Student: The target is a universal stress protein from Deltaproteobacteria bacterium HGW-Deltaproteobacteria-2.

Target sequence: MFAPKNILVPTDFSKYADAALKIAVDMAVTYDANIYLLHAVDNTISRKSLDYGIRYEEIKQIEENSISSSAERLKKQAAAIIKSDKVKVVFDTKLGDPSEIILKEQKAKKVDLIVIASHGKSGIVRYLMGSVATKVAKSAKCPVMVVKI

Starting nanobody: QVQLQESGGGLVQTGGSLRLSCKASGRTFGIVLVAWSRQAPGKQREFVASINLINGFIYYSGSVKGRFTVSRDNAKETVYLQMNDLKPEDSAVYYCAALSYEEEGGEDKLHNYWGRGTQVTVSS

This is the structural model for those sequences.
């Protein structure tokens, strides 16, 4: 019987990520599972900012501030969506490539199920299936649920 | 593929204000960051401010912090730079830049796009 106990939910704070989290919460209630709510701060974006004249020393400050800002947003997202006191939520913010971070966390936290949105921030199409979701679905060592809306 | 159009530059006296606009067009759905840079004659390009469109984080250079404000209007696909308390050292060509993910050969790659710039001149 499939009964996940550690559900990983990556988020980029989009309405698509909200939909994925809502489904994961329903499953967490059903299976008495923990939710690992994760935001990967993509450092490729910050490192490319050197092209705009940002000093190298300032990149580290930008990355640290992005991590702190994202940690606060994770708590706000969870508070808005998770209404059951039966659900244990673990928050995490990691710096790095989103797909690599998700796959690393899947292994590190012995994740039984990844619930991930099919689309990212913009909501206007562009990846047929979001590049992060595609890479995770191909490489994860556990079941992956891709949520469409 | 992404086109950026700056507007709102001009001549203003010390202490004055201007609002620059950066309108994005084309395949804008992959844009993840918008930045403002400036370049005065004979000087290197200087970072002014940026906004990460994924997490909302806004970063200002020390030279403009407290005087300039970045905002966005997603419906108009426009990012603004409100410049207050302008000083002669703020005179420069201001460029809007964007980082956009674009699919290429099955992989997403980040591409830089630059506007043509808009002149800001602050007189004494």
């Amino acid at each position: 019987m499939f009964a996940p106990k550690n559900i990983l939910v990556p988020t980029d704070f989009s309405k698509y990520a909200d939909a994925a989290l809502k489904i994961a919460v329903d499953m967490a209630v059903t299976y008495d599972a923990n939710i690992y709510l994760l935001h990967a701060v993509d450092n490729t974006i910050s490192r490319k900012s050197l092209d705009y004249g940002i000093r190298y020393e300032e990149i580290k400050q930008i990355e640290e501030n992005s991590i702190s800002s994202s940690a606060e947003r994770l708590k706000k997202q969870a508070a808005a969506i998770i209404k059951s006191d039966k659900v244990k939520v673990v928050f995490d913010t990691k710096l790095g490539d989103p797909s690599e971070i998700i796959l690393k966390e899947q292994k590190a936290k012995k994740v039984d199920l990844i619930v991930i949105a099919s689309h990212g921030k913009s909501g206007i199409v562009r990846y047929l299936m979001g590049s992060v979701a595609t890479k995770v679905a191909k490489s994860a060592k556990c079941p992956v649920m891709v949520v469409k809306i | 593929q992404v086109q950026l159009q700056e507007s709102g530059g001009g001549l203003v006296q010390t202490g004055g204000s201007l609002r620059l606009s950066c309108k994005a067009s084309g395949r804008t759905f992959g844009i993840v960051l918008v930045a403002w840079s400036r370049q005065a004659p004979g000087k290197q390009r200087e970072f002014v401010a940026s906004i990460n469109l994924i997490n909302g984080f806004i970063y200002y250079s020390g030279s403009v912090k407290g005087r300039f404000t970045v905002s966005r209007d997603n419906a108009k696909e426009t990012v603004y730079l409100q410049m207050n308390d302008l000083k002669p050292e703020d005179s420069a060509v201001y460029y809007c830049a964007a980082l956009s993910y674009e699919e290429e050969g099955g992989e997403d790659k980040l591409h830089n796009y630059w506007g043509r710039g808009t002149q800001v001149t602050v007189s004494s």

Tutor: All structures and binding effects here are computed predictions, untested by experiment.

Student: Numbering each chain sequentially, does A97→L in CDR3 loosen the binder's hold?

Tutor: Yes, the predicted hold is far weaker. A97 packs against target Y52, and with leucine no reliable pose emerges. There is probably little room beside that ring.

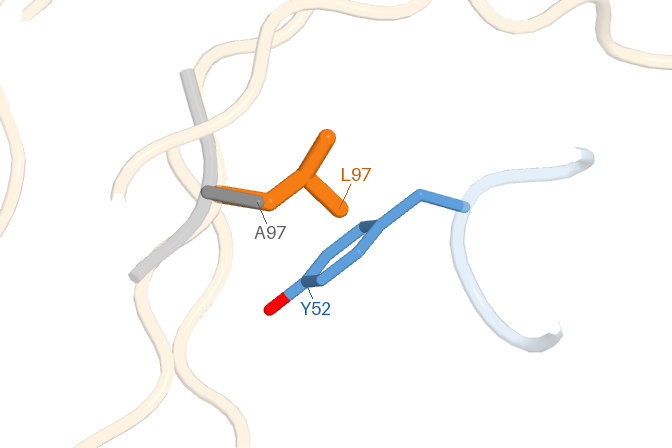
Binder mutation A97→L beside target Y52, with the old side chain gray, the new one orange and target residues blue. These views use one predicted model apiece and draw its polar contacts as dashes; the text counts only contacts that most of the models share.

Student: Would you expect F29→P in CDR1, with L99→E and D108→A in CDR3, to help engagement?

Tutor: No, predicted engagement is about the same. The pose shifts, and P29 trades packing on target R126 for a backbone hydrogen bond to I124. E99 hydrogen-bonds to target Y52 but loses I45 and brings its negative charge near D51. A108 swaps a bond to target S131 for packing on Y127. Gains and losses may cancel.

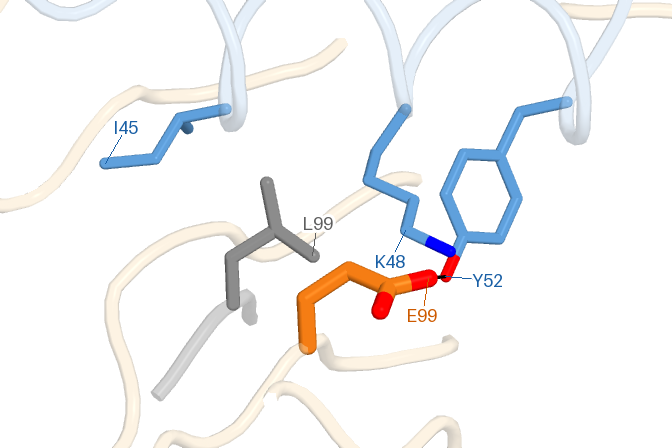
L99→E with target I45, K48 and Y52.

Student: Are N52→S and L53→F in CDR2, with D108→L, beneficial?

Tutor: No, they look inconsequential in the model. Both CDR2 residues only graze the target, and their replacements make no lasting contact. L108 gives up the bond to target S131 and lies against Y127 and L128, suitably hydrophobic partners, while binder L110 loses target T44 and I45.

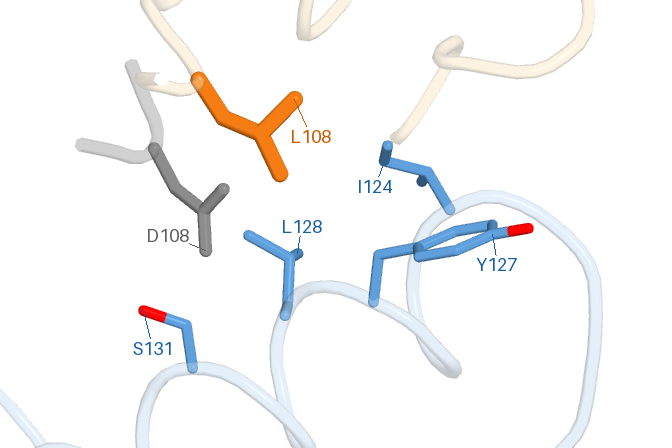
D108→L with target I124, Y127, L128 and S131.

Student: What do G56→R and Y59→V in CDR2, with L99→I, do to the complex's strength?

Tutor: They are predicted to weaken it, and no dependable pose remains. Arginine puts positive charge where G56 brushes target R73, valine shortens a side chain resting on target E58 and I62, and isoleucine changes the branching against target I45, K48 and Y52. Any could be responsible.

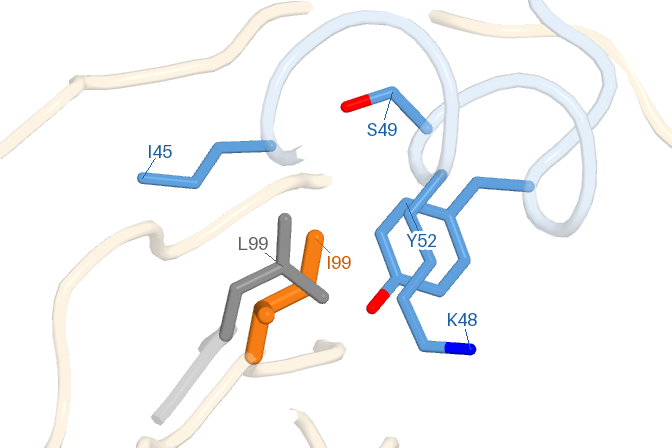
L99→I with target I45, K48, S49 and Y52.

Student: What are A35→T in CDR1, L53→F and A97→R likely to do to binding?

Tutor: Likely diminish it greatly, with no credible pose. Both alanines sit against target Y52, so enlarging them may crowd it. That fits the earlier leucine at binder position 97, though these mutations aren't separated.

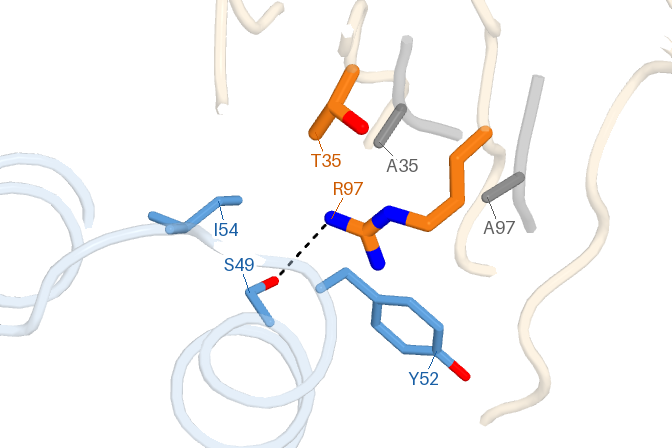
A97→R and A35→T with target S49, Y52 and I54.

Student: Does L99→A reduce the hold?

Tutor: No, the modelled hold becomes firmer. Leucine packs on target I45, K48 and Y52, whereas alanine keeps K48 and bonds to Y52 through its backbone. Binder N55 and L110 gain hydrogen bonds to target S66 and K48 respectively, so the smaller residue may let the binder settle differently. This becomes the parent sequence.

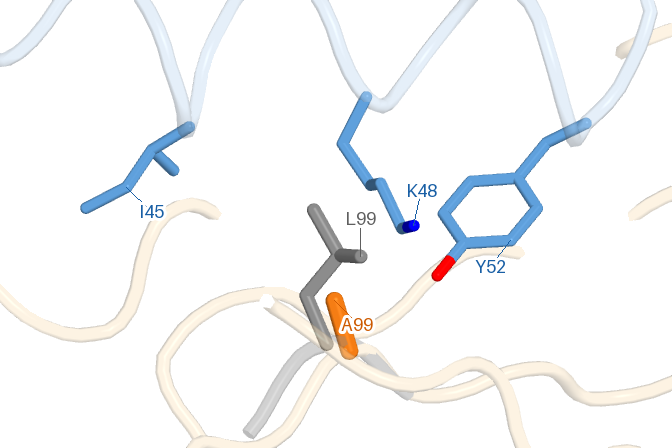
L99→A with target I45, K48 and Y52.

Student: Would you expect N112→Y in CDR3 to help?

Tutor: No, it should hinder engagement severely. N112 hydrogen-bonds to target D51 and Y52 and packs against both. Tyrosine yields no trustworthy pose, presumably because its ring cannot fit where the compact amide does.

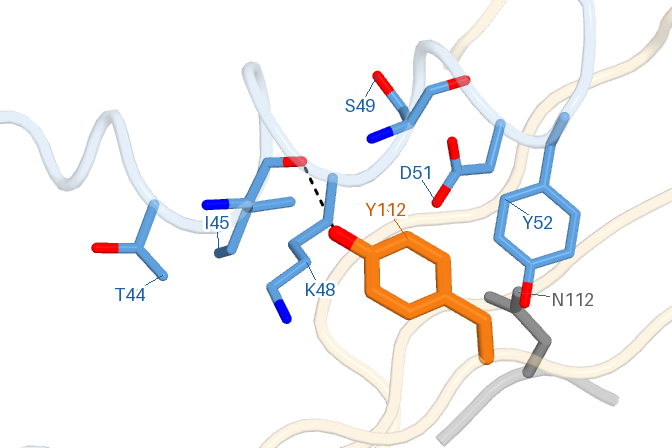
N112→Y with target T44, I45, K48, S49, D51 and Y52.

Student: Can I31→V in CDR1, N55→D in CDR2 and G105→D in CDR3 be regarded as beneficial?

Tutor: No, the prediction barely moves. V31 picks up packing on target I124. D55 keeps the backbone bond to target R73 but loses asparagine's bonds to S66 and S70, perhaps offsetting that gain. Binder position 105 makes no stable contact either way.

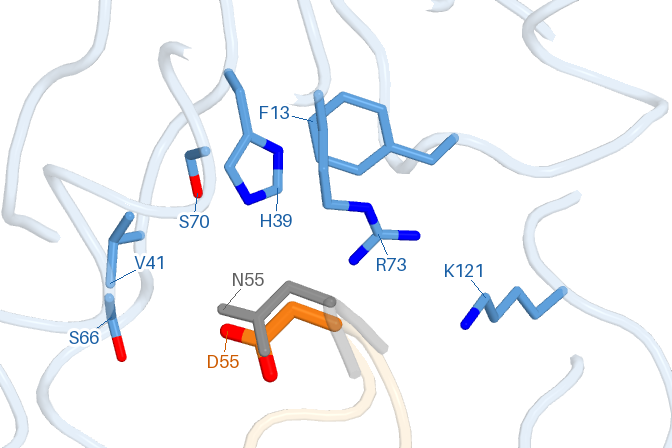
N55→D with target H39, S66, S70, R73 and nearby residues.

Student: What do V32→I in CDR1, I54→N in CDR2 and N112→D do to the complex?

Tutor: They weaken it greatly in the model. I32 still packs on target I45, and binder position 54 makes only glancing contacts before and after. D112 gains a salt bridge to target K48, but its bond to D51 gives way to a like-charge encounter. The pose shifts and binder N55 loses its bonds to target S66 and R73. Repulsion is a plausible cause, though not isolated.

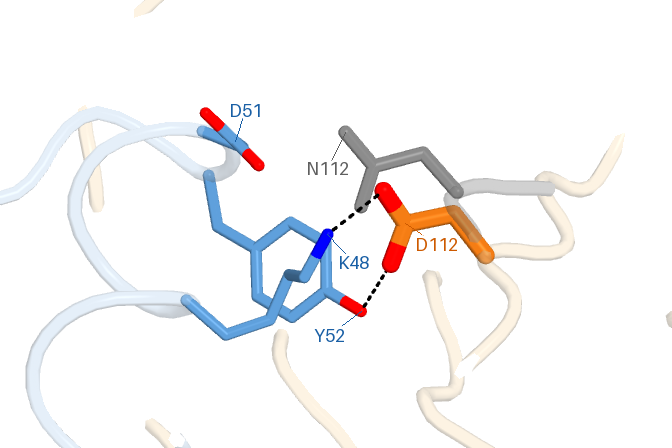
N112→D with target K48, D51 and Y52.

Student: What are N55→E, G56→I and A99→L likely to do?

Tutor: Likely enhance binding. Where N55 bonds to target S66, S70 and R73, the longer glutamate reaches H39 for a hydrogen bond and packs on V41 and both serines. I56 lies against target R73, which glycine hardly meets. L99 regains target I45, so alanine's advantage may depend on context. All three enter the parent sequence and share the credit.

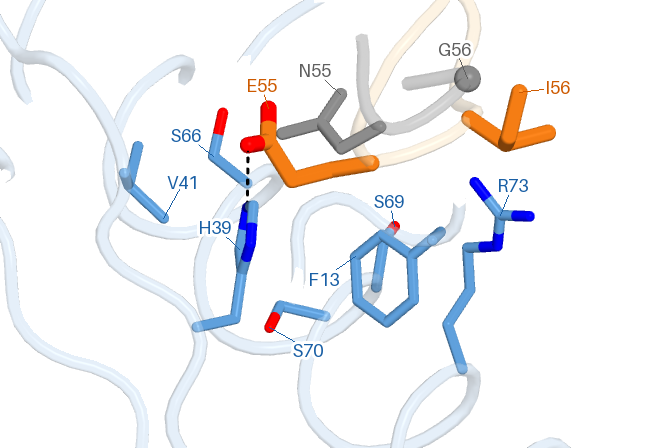
N55→E and G56→I with target H39, V41, S66, S70, R73 and nearby residues.

Student: Do A35→M, I54→E and D108→I reduce the hold?

Tutor: Yes, the predicted hold drops sharply, leaving no reliable pose. Methionine may crowd target Y52, where A35 packs. Binder I54 bonds to target R73 through its backbone, and glutamate adds charge near D12 and F13, which could be unwelcome. D108 only skims target S131, so little contact is at stake there.

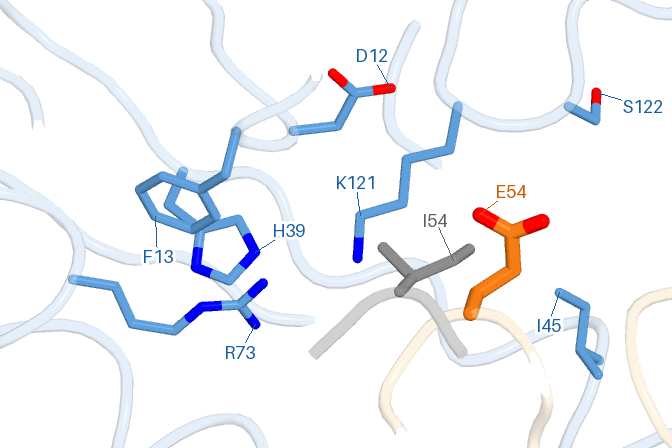
I54→E with target D12, F13, H39, R73 and nearby residues.

Student: Would you expect I31→V, E55→D and I56→G to help?

Tutor: No, they should hinder engagement considerably. V31 merely brushes target I124. D55 bonds to target S66 but loses H39 and V41, and G56 loses the packing on R73. Charge alone seems insufficient here, and side-chain reach probably matters.

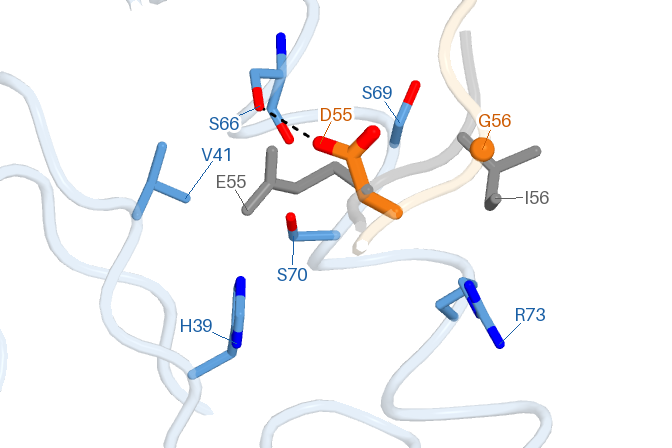
E55→D and I56→G with target H39, V41, S66, R73 and nearby residues.

Student: Is F57→V in CDR2 beneficial?

Tutor: No, it is predicted to be inconsequential. Phenylalanine covers target I62, N65, S66 and S69, while valine keeps just N65 and S66. The ring's extra coverage apparently adds little.

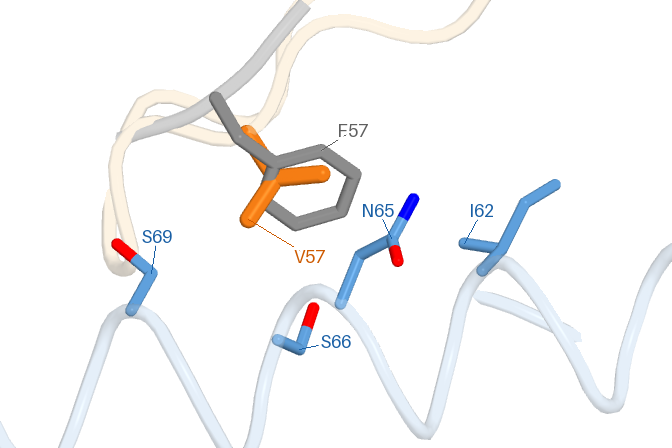
F57→V with target I62, N65, S66 and S69.

Student: What does E55→F do to the complex's strength?

Tutor: It greatly lowers the computed strength. The ring packs on target F13, H39 and R73, but cannot make glutamate's hydrogen bond to H39. Binder I56 and F57 also lose target R73 and S66 respectively. This spot seems to prefer a flexible polar group to aromatic bulk.

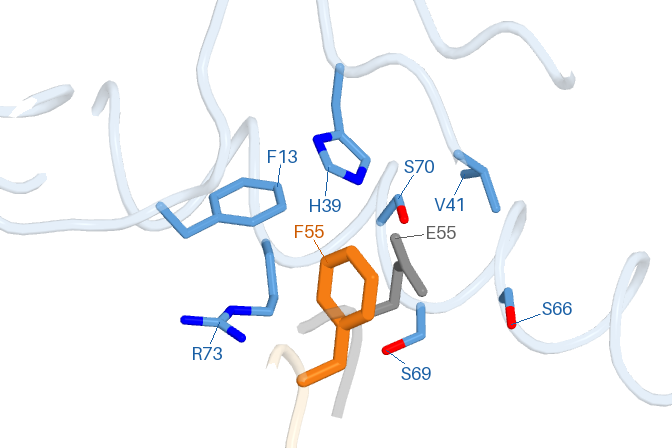
E55→F with target F13, H39, R73 and nearby residues.

Student: What are F29→D, I54→V and E55→N likely to do?

Tutor: Likely diminish binding. D29 exchanges packing on target G123 for a salt bridge to R126, and V54 keeps the backbone bond to target R73. N55 bonds to target S66, S69 and S70 but misses H39 and V41. That loss may outweigh the salt bridge, although the mutations come together.

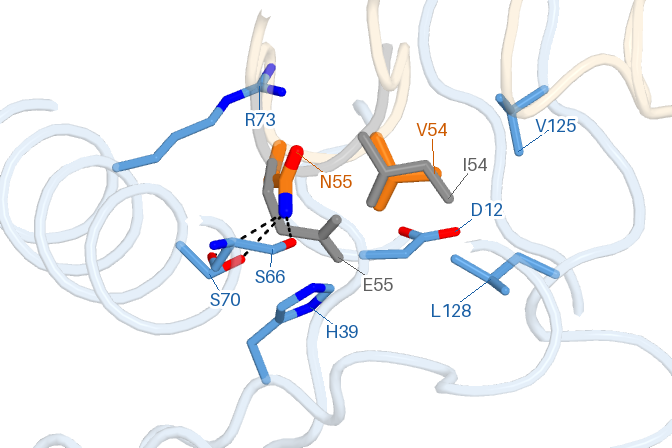
E55→N and I54→V with target H39, S66, S70, R73 and nearby residues.

Student: Do F57→V, Y59→N and, in CDR3, E107→D loosen the hold?

Tutor: No, the predicted hold is firmer. V57 keeps only target N65. N59 gives up tyrosine's contacts with target E58 and Q61, retains I62 and hydrogen-bonds to N65. D107 bonds to target S131, whereas E107 only grazes K135. Valine alone changes little, which points toward the new polar contacts or the combination. This becomes the parent sequence.

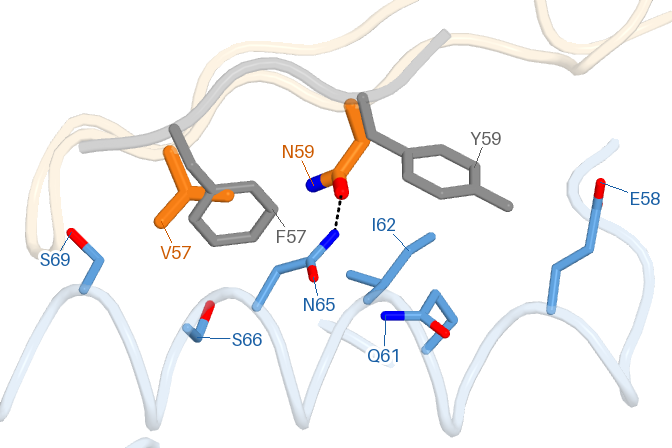
F57→V and Y59→N with target E58, Q61, I62, N65, S66 and S69.

Student: Would you expect N59→Y to help?

Tutor: No, it should hinder engagement. Tyrosine packs on target E58, Q61 and I62 but loses the bond to N65, and binder I56 loses its backbone bond to target S69. This single mutation supports asparagine here, probably because a well-placed amide is worth more than broader packing.

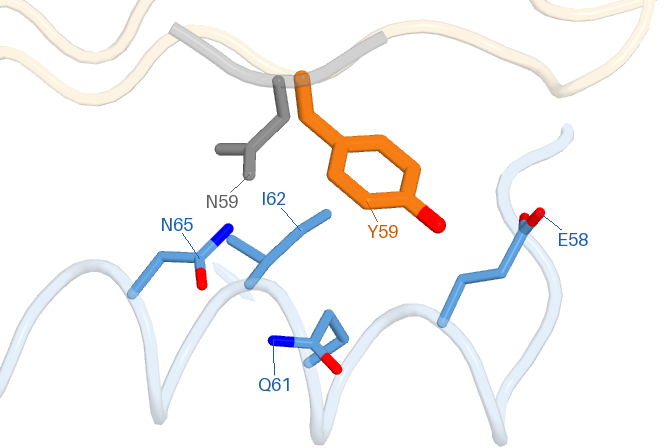
N59→Y with target E58, Q61, I62 and N65.

Student: Which design is best overall?

Tutor: The one carrying N55→E, G56→I, F57→V, Y59→N and E107→D, with L99 restored. Its modelled interface is confident, and it is predicted to bind far better than the start.

Final sequence: QVQLQESGGGLVQTGGSLRLSCKASGRTFGIVLVAWSRQAPGKQREFVASINLIEIVINYSGSVKGRFTVSRDNAKETVYLQMNDLKPEDSAVYYCAALSYEEEGGDDKLHNYWGRGTQVTVSS

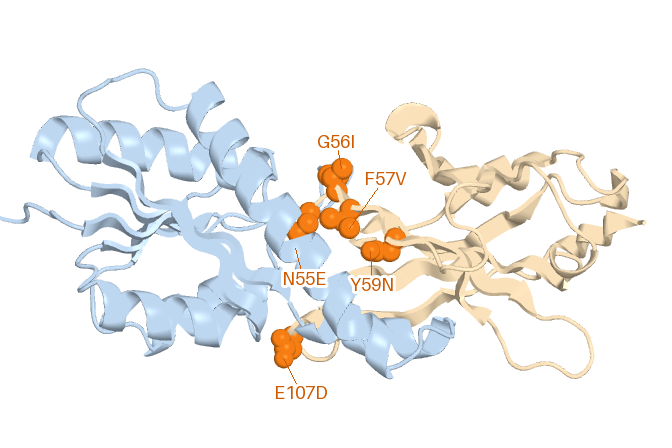
The final complex, with the target pale blue, the binder pale orange and side chains that differ from the start as orange spheres.

Student: What does this target want from a binder?

Tutor: The predictions favor a snug fit around target Y52, lined by binder L33, A35 and A97 and framework residues S37, R45, F47 and W114. They favor keeping both alanines small, and a compact, neutral N112 bonding to target D51 and Y52. Hydrophobic V32, L99 and L110 cover target I45.

In CDR2, they favor a long, polar E55 reaching target H39, an aliphatic I56 against target R73, and the N59 amide bonding to target N65. Binder position 57 accepts valine or phenylalanine. D107 bonds to target S131, though its own contribution is uncertain.

They disfavor bulk at binder positions 97 and 112 and a ring at 55. Less certainly, since these come with other mutations, they disfavor enlarging 35, shortening 55, making 54 polar or placing negative charge at 112.